# A nanobody against a DnaB-like N-terminal domain protein

The surface covered by this nanobody consists of helices and an adjoining loop, with a hydrophobic patch on one side, a glutamine in the middle and a cluster of arginines on the other. It belongs to a DNA helicase DnaB-like N-terminal domain-containing protein from an Acidobacteriota bacterium. All structures and binding outcomes described here were computed, not measured.

Target sequence: MKNRNSEIENRNWNDPSHIVETERRVLRALCQGTPQGAVRATARDVLQAYRWREPVHQVVFDVVLNIPTDLAELVRSQLPARLTRRGFPDVDIDDFFKPHQLSKGEAERLMRELRDQRSEVYTERRRS

Starting nanobody sequence: EVQLVESGGGVVQPGGSLRLSCAASGFTLSDDIMDWYRQAAGIERELIASITPDGTTSYVDSVKGRFTISRDNSENTMYLQMNSLRAEDTGLYYCTAILLIDPGPYGIEKDYWGQGTLVTVSS

Modelled complex:
Amino acid sequence: MKNRNSEIENRNWNDPSHIVETERRVLRALCQGTPQGAVRATARDVLQAYRWREPVHQVVFDVVLNIPTDLAELVRSQLPARLTRRGFPDVDIDDFFKPHQLSKGEAERLMRELRDQRSEVYTERRRS
Amino acid sequence: EVQLVESGGGVVQPGGSLRLSCAASGFTLSDDIMDWYRQAAGIERELIASITPDGTTSYVDSVKGRFTISRDNSENTMYLQMNSLRAEDTGLYYCTAILLIDPGPYGIEKDYWGQGTLVTVSS
């Protein structure tokens, strides 16, 4: 009865709503930073090839990385205009600025989990 | 050709005021986002003020309440009114425009920069 332990990564990654919520948490950390600082450098490194599950999340990610500041107030100021000119005027901006409780390390771990779970799901179709 | 030209820099005493201008050519101000940056000696450029197409402005804390960014699309020009200047405001001031190249949800944004105008606040 112990082979289920090989799936310790938990089955949340098979749940699309969990993936989308995790994406949202990562985006909040990108937009606002963390108490230990910004996480954009890690996001560029870890998520450059990641295909976001939610299409709006992909656009927000691309836009935020191009905003030339890490300061949350200025990010919040520019984000609606940048989304609107790309055809996304109705994105709930406030959602990406809801308070989050992620540390920098936790946000970076979630980024790696998103990357690894997409890759893992893509290549992992067997389980006896 | 897209060009941005800053003007209005100079030498001013602490507490004084300056108005910087950023004249755009090669494109018409419309959907672009425009920023002012400041670079002091030995420090990386920092974004200090931003204005969106709809007129929403934002500032870093160190200039908030003292600096006002504005744009006049009919004159194709952006401005930075700088009041209550301090020695720490000394530096090279750049304007930028962020244009959406190849519009669409996946269009590329490109930054255009002026050559800068020097502001010196000295007693």
């Amino acid at each position: 009865m112990k082979n289920r332990n090989s799936e310790i990564e938990n089955r949340n990654w098979n749940d699309p709503s969990h993936i989308v919520e995790t994406e949202r948490r990562v985006l909040r950390a990108l937009c606002q930073g963390t108490p230990q600082g910004a996480v954009r450098a890690t996001a560029r490194d870890v998520l450059q090839a990641y295909r976001w599950r939610e299409p709006v999340h992909q656009v927000v990610f691309d836009v935020v990385l191009n905003i030339p500041t890490d300061l949350a107030e200025l990010v919040r100021s520019q984000l609606p205009a940048r989304l609107t000119r790309r055809g996304f005027p109705d994105v709930d901006i406030d959602d990406f600025f809801k308070p989050h409780q992620l540390s920098k390390g936790e946000a970076e771990r979630l980024m790696r989990e998103l990357r690894d779970q997409r890759s893992e799901v893509y290549t992992e179709r067997r389980r006896s | 050709e897209v060009q941005l030209v800053e003007s209005g820099g100079g030498v001013v005493q602490p507490g004084g005021s300056l108005r910087l201008s950023c004249a755009a050519s090669g494109f018409t101000l419309s959907d672009d986002i425009m920023d002012w940056y400041r670079q002091a000696a030995g420090i990386e450029r920092e974004l200090i003020a931003s204005i969106t197409p709809d007129g929403t402005t934002s500032y870093v804390d160190s200039v908030k309440g003292r600096f006002t960014i504005s744009r006049d699309n009919s004159e194709n020009t952006m401005y930075l009114q700088m009041n209550s200047l301090r020695a720490e405001d000394t530096g090279l001031y750049y304007c930028t425009a962020i244009l959406l190249i190849d519009p669409g949800p996946y269009g590329i944004e490109k930054d255009y920069w002026g050559q800068g105008t020097l502001v010196t606040v000295s007693s």

Residues are numbered sequentially along each chain, not by an antibody scheme. In the starting model, the binder's CDR1 and CDR2 loops gathered around target Gln78 and Ala81, CDR3 lay along Arg82, Arg85 and Arg86, and the framework met Pro68, Glu73 and Leu74. Each variant was built from and compared with the best design so far, called the reference.

(1) The replacements I33L, D35Y and I98V together gave a large predicted loss. In the reference, binder Ile33 rested against target Gln78, Ala81 and Arg82, Asp35 hydrogen-bonded to Gln78, and Ile98 in CDR3 touched Pro68 and Arg82. The variant could not be placed reliably on the target, so its contacts were unknown and no single replacement could be blamed.

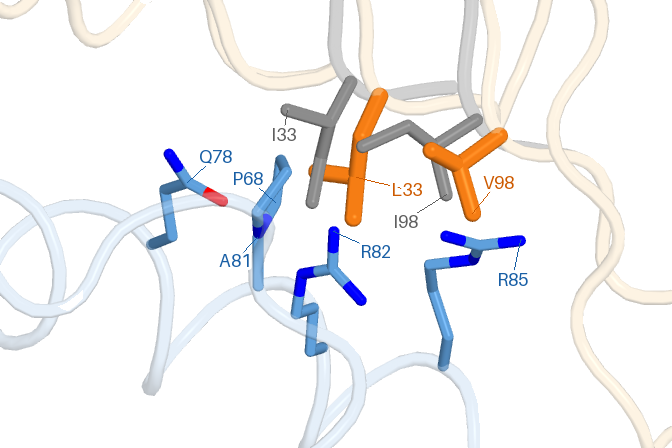
I33L and I98V near target Pro68, Gln78, Ala81, Arg82 and Arg85, with old side chains in gray, new ones in orange and target residues in blue. Here and below, any dashes link polar atoms that lie close in one sampled model; only those that persist from model to model count as bonds in the text.

(2) G104R, in CDR3, was predicted to weaken binding greatly. Binder Gly104 had only grazed target Arg86, and no dependable complex emerged with arginine in its place. A positive charge may be unwelcome beside the target's arginines, or the loop may need the backbone freedom of glycine.

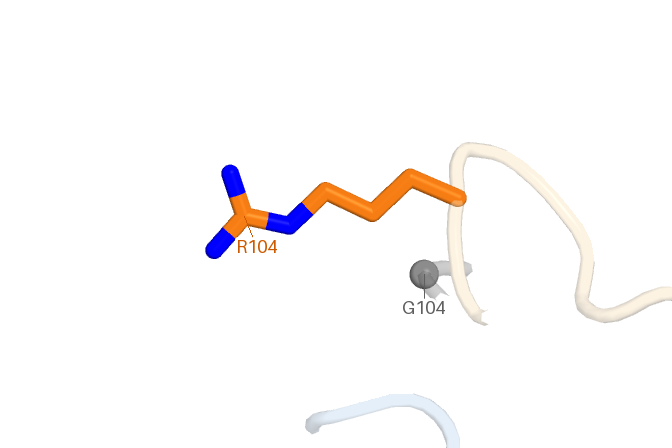
G104R, with the variant laid onto the reference pose and no target residue near enough to be drawn.

(3) With I98W and L100D, the variant came out far behind in the prediction. Binder Ile98 had lain against target Pro68 and Arg82, and Leu100 against Arg85 and Arg86; the new arrangement was uncertain. Tryptophan may have been too bulky. Aspartate, although complementary to arginine in charge, lacks the nonpolar surface with which leucine can cover an arginine's hydrocarbon stem.

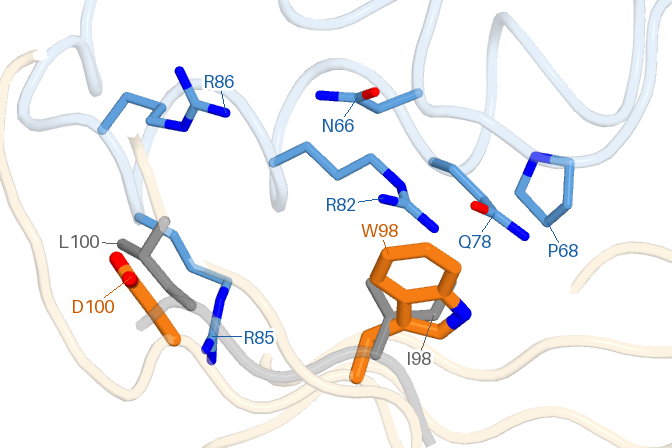
I98W and L100D with target Asn66, Pro68, Gln78, Arg82, Arg85 and Arg86.

(4) Pairing S50Y with E109D was predicted to diminish binding sharply. Binder Ser50 in CDR2 had hydrogen-bonded to target Gln78, while Glu109 in CDR3 formed salt bridges with Arg82, Arg85 and Arg86. The variant had no trustworthy pose. A ring may not fit the serine's space, and aspartate keeps the charge of glutamate but shortens its reach, so either change could have contributed.

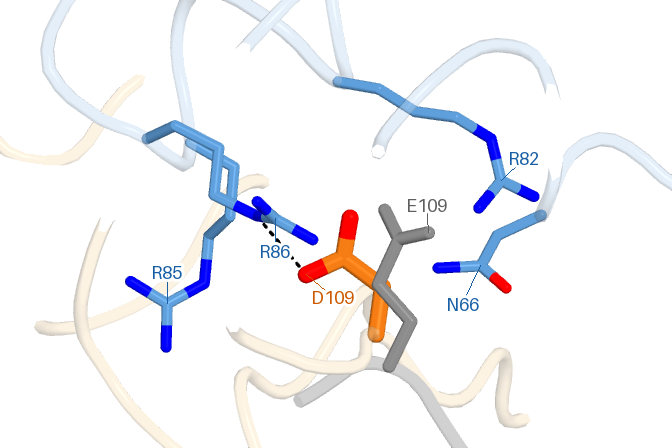
E109D with target Asn66, Arg82, Arg85 and Arg86.

(5) D32E, I33R and S50T produced a large predicted loss. Binder Asp32 had been at the fringe of target Arg85, Ile33 against Gln78, Ala81 and Arg82, and Ser50 bonded to Gln78. No convincing complex was obtained. Putting an arginine into a packed site beside target Arg82 was a plausible cause, though it was not tested alone.

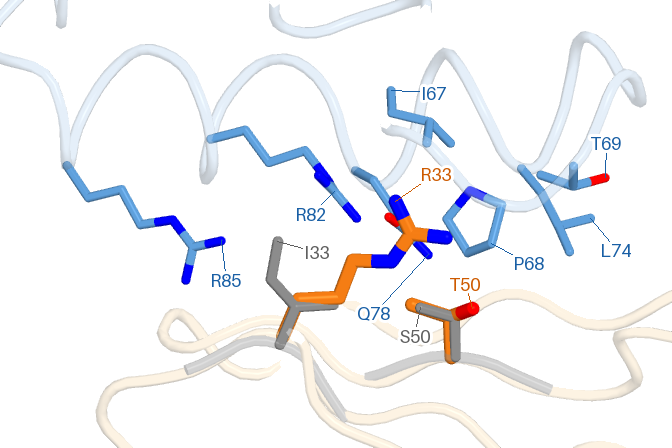
I33R and S50T, laid onto the reference pose, with target Ile67, Pro68, Thr69, Leu74, Gln78, Arg82 and Arg85.

(6) I98V alone was predicted to strengthen binding, and this variant became the reference. Binder Val98 kept the backbone hydrogen bond to target Arg85 but gave up the isoleucine's packing against Pro68 and Arg82. Framework Leu47 also exchanged its contact with target Pro68 for one with Thr69. These contacts did not readily explain the gain, although a smaller side chain may have eased crowding. The result suggested that the loss in variant 1 involved its CDR1 replacements.

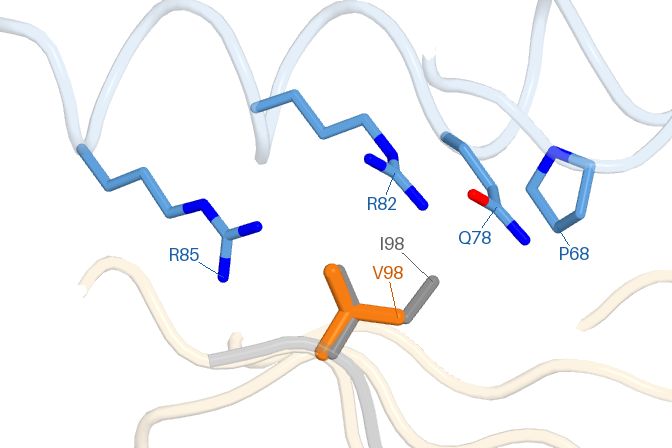
I98V with target Pro68, Gln78, Arg82 and Arg85.

(7) S58A with L99E came out ahead in the prediction, and both were carried forward. In CDR2, binder Ser58 had hydrogen-bonded to target Ser77, whereas Ala58 sat against Leu74, a natural partner for a methyl group. Position 99 in CDR3 only brushed target Arg85 before and after, though glutamate may suit that positive neighborhood. Elsewhere, binder Thr56 gained contact with target Ser77, and binder Asp32 lost a salt bridge to Arg85. The credit could not be divided between the replacements.

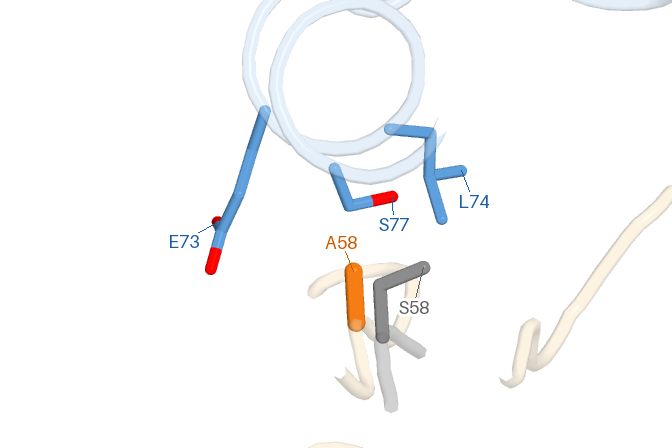
S58A with target Glu73, Leu74 and Ser77.

(8) The combination of I33P, D35Y and E99V was predicted to weaken binding severely. It altered both the isoleucine that covered target Gln78, Ala81 and Arg82 and the aspartate that bonded to Gln78, while binder Glu99 had made only marginal contact with Arg85. The resulting pose was unreliable. Proline may have distorted CDR1, and tyrosine may have been too large for the aspartate's place.

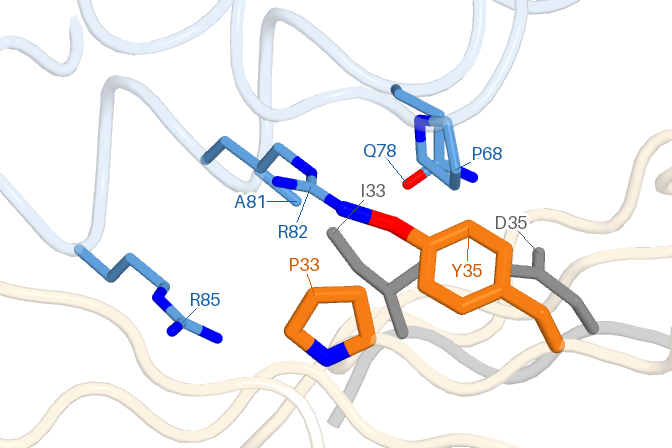
I33P and D35Y with target Pro68, Gln78, Ala81, Arg82 and Arg85.

(9) G104R, made this time in the updated reference, again brought a large predicted loss. Binder Gly104 had skimmed target Arg85 and Arg86, and Arg104 reached only the edge of Arg86. Binder Val60 gained contact with target Leu71, while Thr56 lost its contact with Ser77. These modest shifts hardly accounted for the loss, leaving charge repulsion or loop strain as possible explanations.

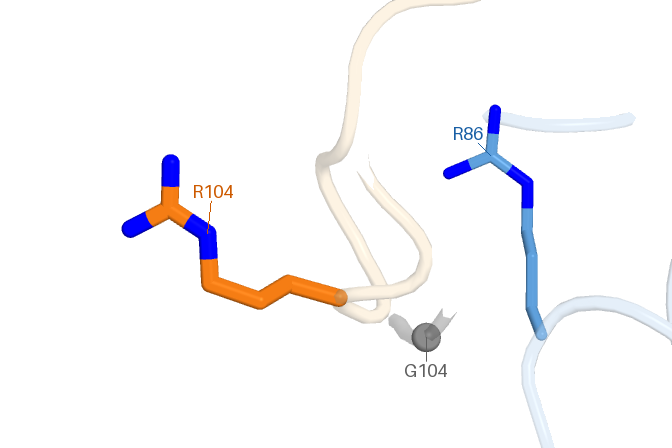
G104R with target Arg86.

(10) D35S, on its own, left the variant far behind in the prediction. Binder Asp35 had hydrogen-bonded to target Gln78, and with serine the nanobody found no well-defined position. Serine can form hydrogen bonds, but it is shorter and uncharged. Along with the variants containing D35Y, this suggested that the site needs the particular reach and chemistry of aspartate.

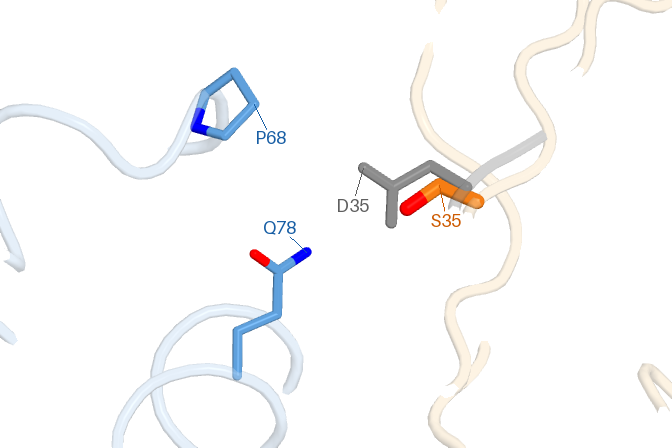
D35S with target Pro68 and Gln78.

(11) T56E, in CDR2, was predicted to diminish binding. Binder Thr56 had nestled against target Ser77, which Glu56 scarcely met. A compact, branched side chain probably fitted this spot better than a long, charged one that favors contact with water.

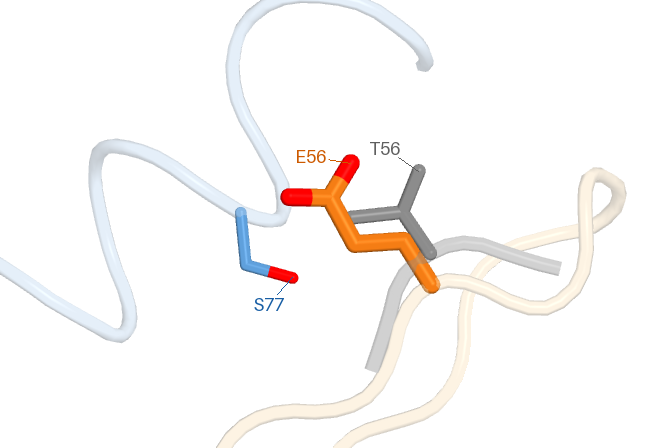
T56E with target Ser77.

(12) For T52S, V98I and Y106P together, the result was a large predicted loss. Binder Ser52 lost the threonine's contact with target Ala81, and Pro106 lost the tyrosine's light touch on Arg86. Ile98 pressed against target Gln78 and Arg82 but lacked the backbone bond to Arg85. Binder Leu100 no longer packed against target Arg86, and Pro105 and Gly107 lost their backbone bonds to it. New contacts from binder Ala58, Val60 and Asp102 to target Glu73, Leu71 and Arg85, respectively, did not compensate. The pattern suggested a displaced CDR3, without showing which replacement was responsible.

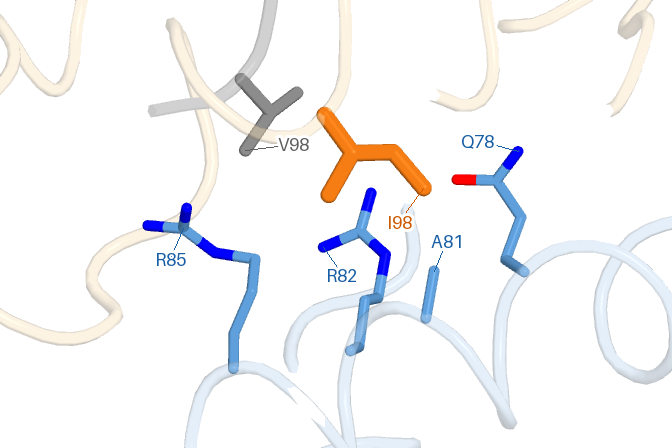
V98I with target Gln78, Ala81, Arg82 and Arg85.

(13) The single replacement G107Y was predicted to weaken binding greatly. Binder Gly107 in CDR3 had made a backbone hydrogen bond to target Arg86, and the variant yielded no credible complex. Glycine lets a backbone approach its partner closely and adopt unusual angles, either of which tyrosine could have prevented.

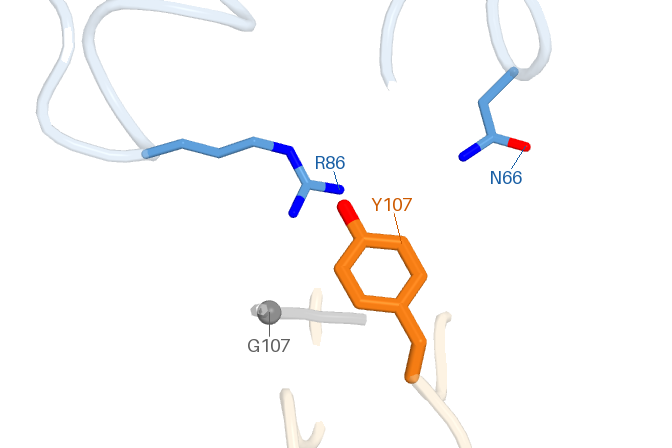
G107Y, laid onto the reference pose, with target Asn66 and Arg86.

(14) T57S with Y106H came out behind in the prediction. Binder Thr57 had made no lasting target contact, and Ser57 just reached target Ser77, while neighboring Thr56 lost its packing there. His106 did not keep the tyrosine's glancing contact with target Arg86. Either peripheral change might have accounted for the loss.

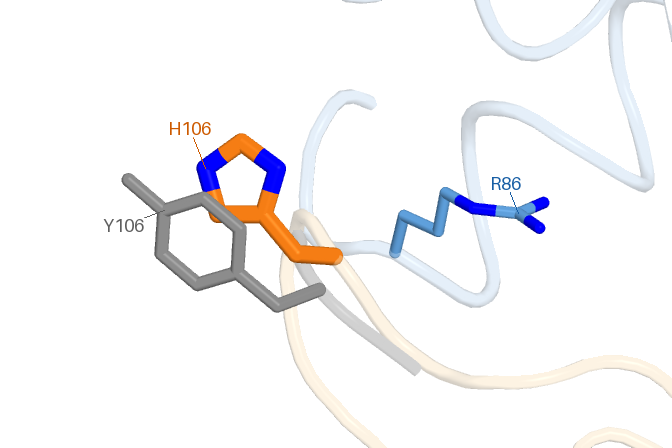
Y106H with target Arg86.

(15) L100D, P105Y and E109Y, all in CDR3, led to a large predicted loss. In the reference, binder Leu100 lay along target Arg85 and Arg86, the Pro105 backbone bonded to Arg86, and Glu109 paired with Arg82, Arg85 and Arg86. The variant's placement was too uncertain to interpret. Removing both the nonpolar cover and the established charge partner of the arginines was probably costly.

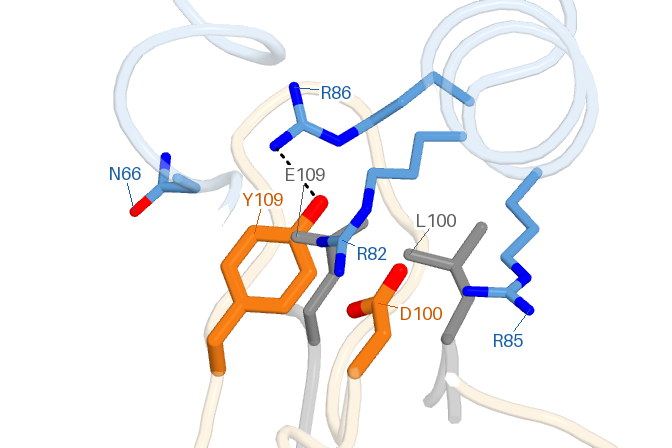
E109Y and L100D with target Asn66, Arg82, Arg85 and Arg86.

(16) S50T, T52V and D102G were together predicted to boost binding, and the variant became the reference. Binder Thr50 kept the hydrogen bond to target Gln78 and added packing against it. Val52 retained the contact with target Ala81 and also reached Gln78. Position 102 had no persistent contact before or after. Target Arg86 lost its hydrogen bond to the binder's Pro105 backbone and its salt bridge to Glu109. A closer fit around Gln78 may have outweighed these losses, although no replacement was isolated.

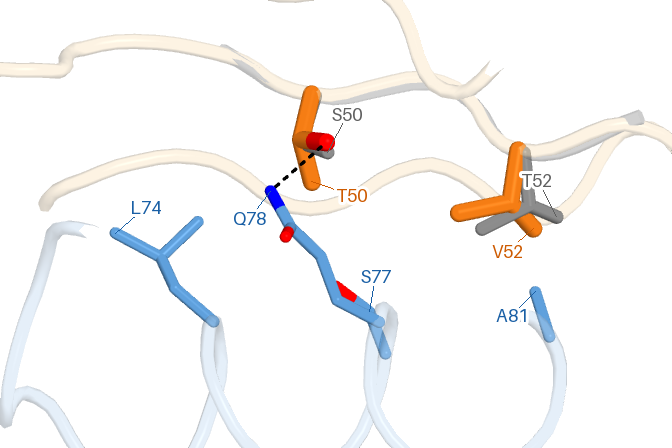
T52V and S50T with target Leu74, Ser77, Gln78 and Ala81.

(17) The variant carrying P53Y and G107Q came out far behind in the prediction. Binder Pro53 in CDR2 had lightly touched target Ala81, and the Gly107 backbone had bonded to Arg86; the new contacts could not be established. The loss agreed with the need for glycine suggested by variant 13, but replacing the proline may also have mattered.

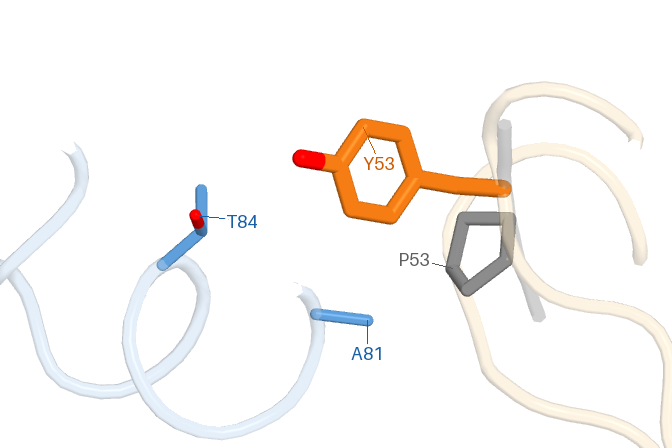
P53Y with target Ala81 and Thr84.

The best design overall was variant 16, which carried S50T, T52V, S58A, I98V, L99E and D102G. It came out far ahead of the starting nanobody in the prediction, and its interface was modelled with moderate confidence.

Final nanobody sequence: EVQLVESGGGVVQPGGSLRLSCAASGFTLSDDIMDWYRQAAGIERELIATIVPDGTTAYVDSVKGRFTISRDNSENTMYLQMNSLRAEDTGLYYCTAVELIGPGPYGIEKDYWGQGTLVTVSS

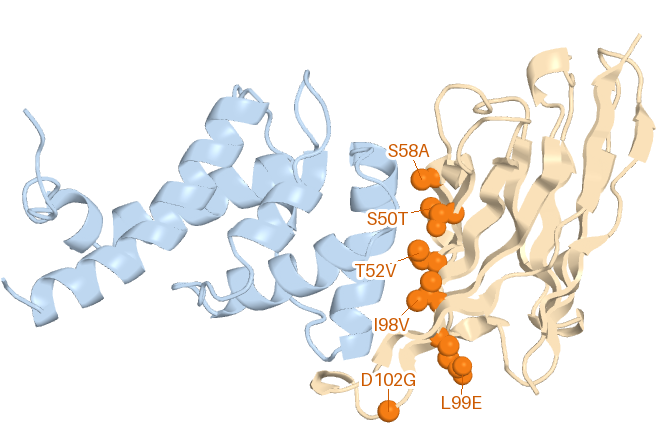
The whole final complex, with the target in pale blue, the binder in pale orange and side chains that differ from the start as orange spheres.

Against this target, the predictions favored a close fit around Gln78 and Ala81. Binder Asp35 and Thr50 supplied hydrogen bonds to the glutamine, while the branched, nonpolar Ile33 and Val52 packed around both residues. Nearby, at binder position 98, valine was preferred to isoleucine. Toward target Glu73 and Leu74, the favored design used a small Ala58, supported by framework Leu47 against the leucine and Lys64 paired with the glutamate, though neither framework residue was varied.

For target Arg82, Arg85 and Arg86, the predictions favored a CDR3 combining nonpolar cover from Leu100, a long acidic side chain at 109, and glycines at 104 and 107 whose backbones bonded to Arg86. They argued most directly against serine at binder position 35, glutamate at 56, arginine at 104 and tyrosine at 107, each of which was tested alone. Aromatic rings at 35, 50 or 98, arginine or proline at 33, and aspartate at 100 or 109 also appeared best avoided, although that evidence came only from combined replacements.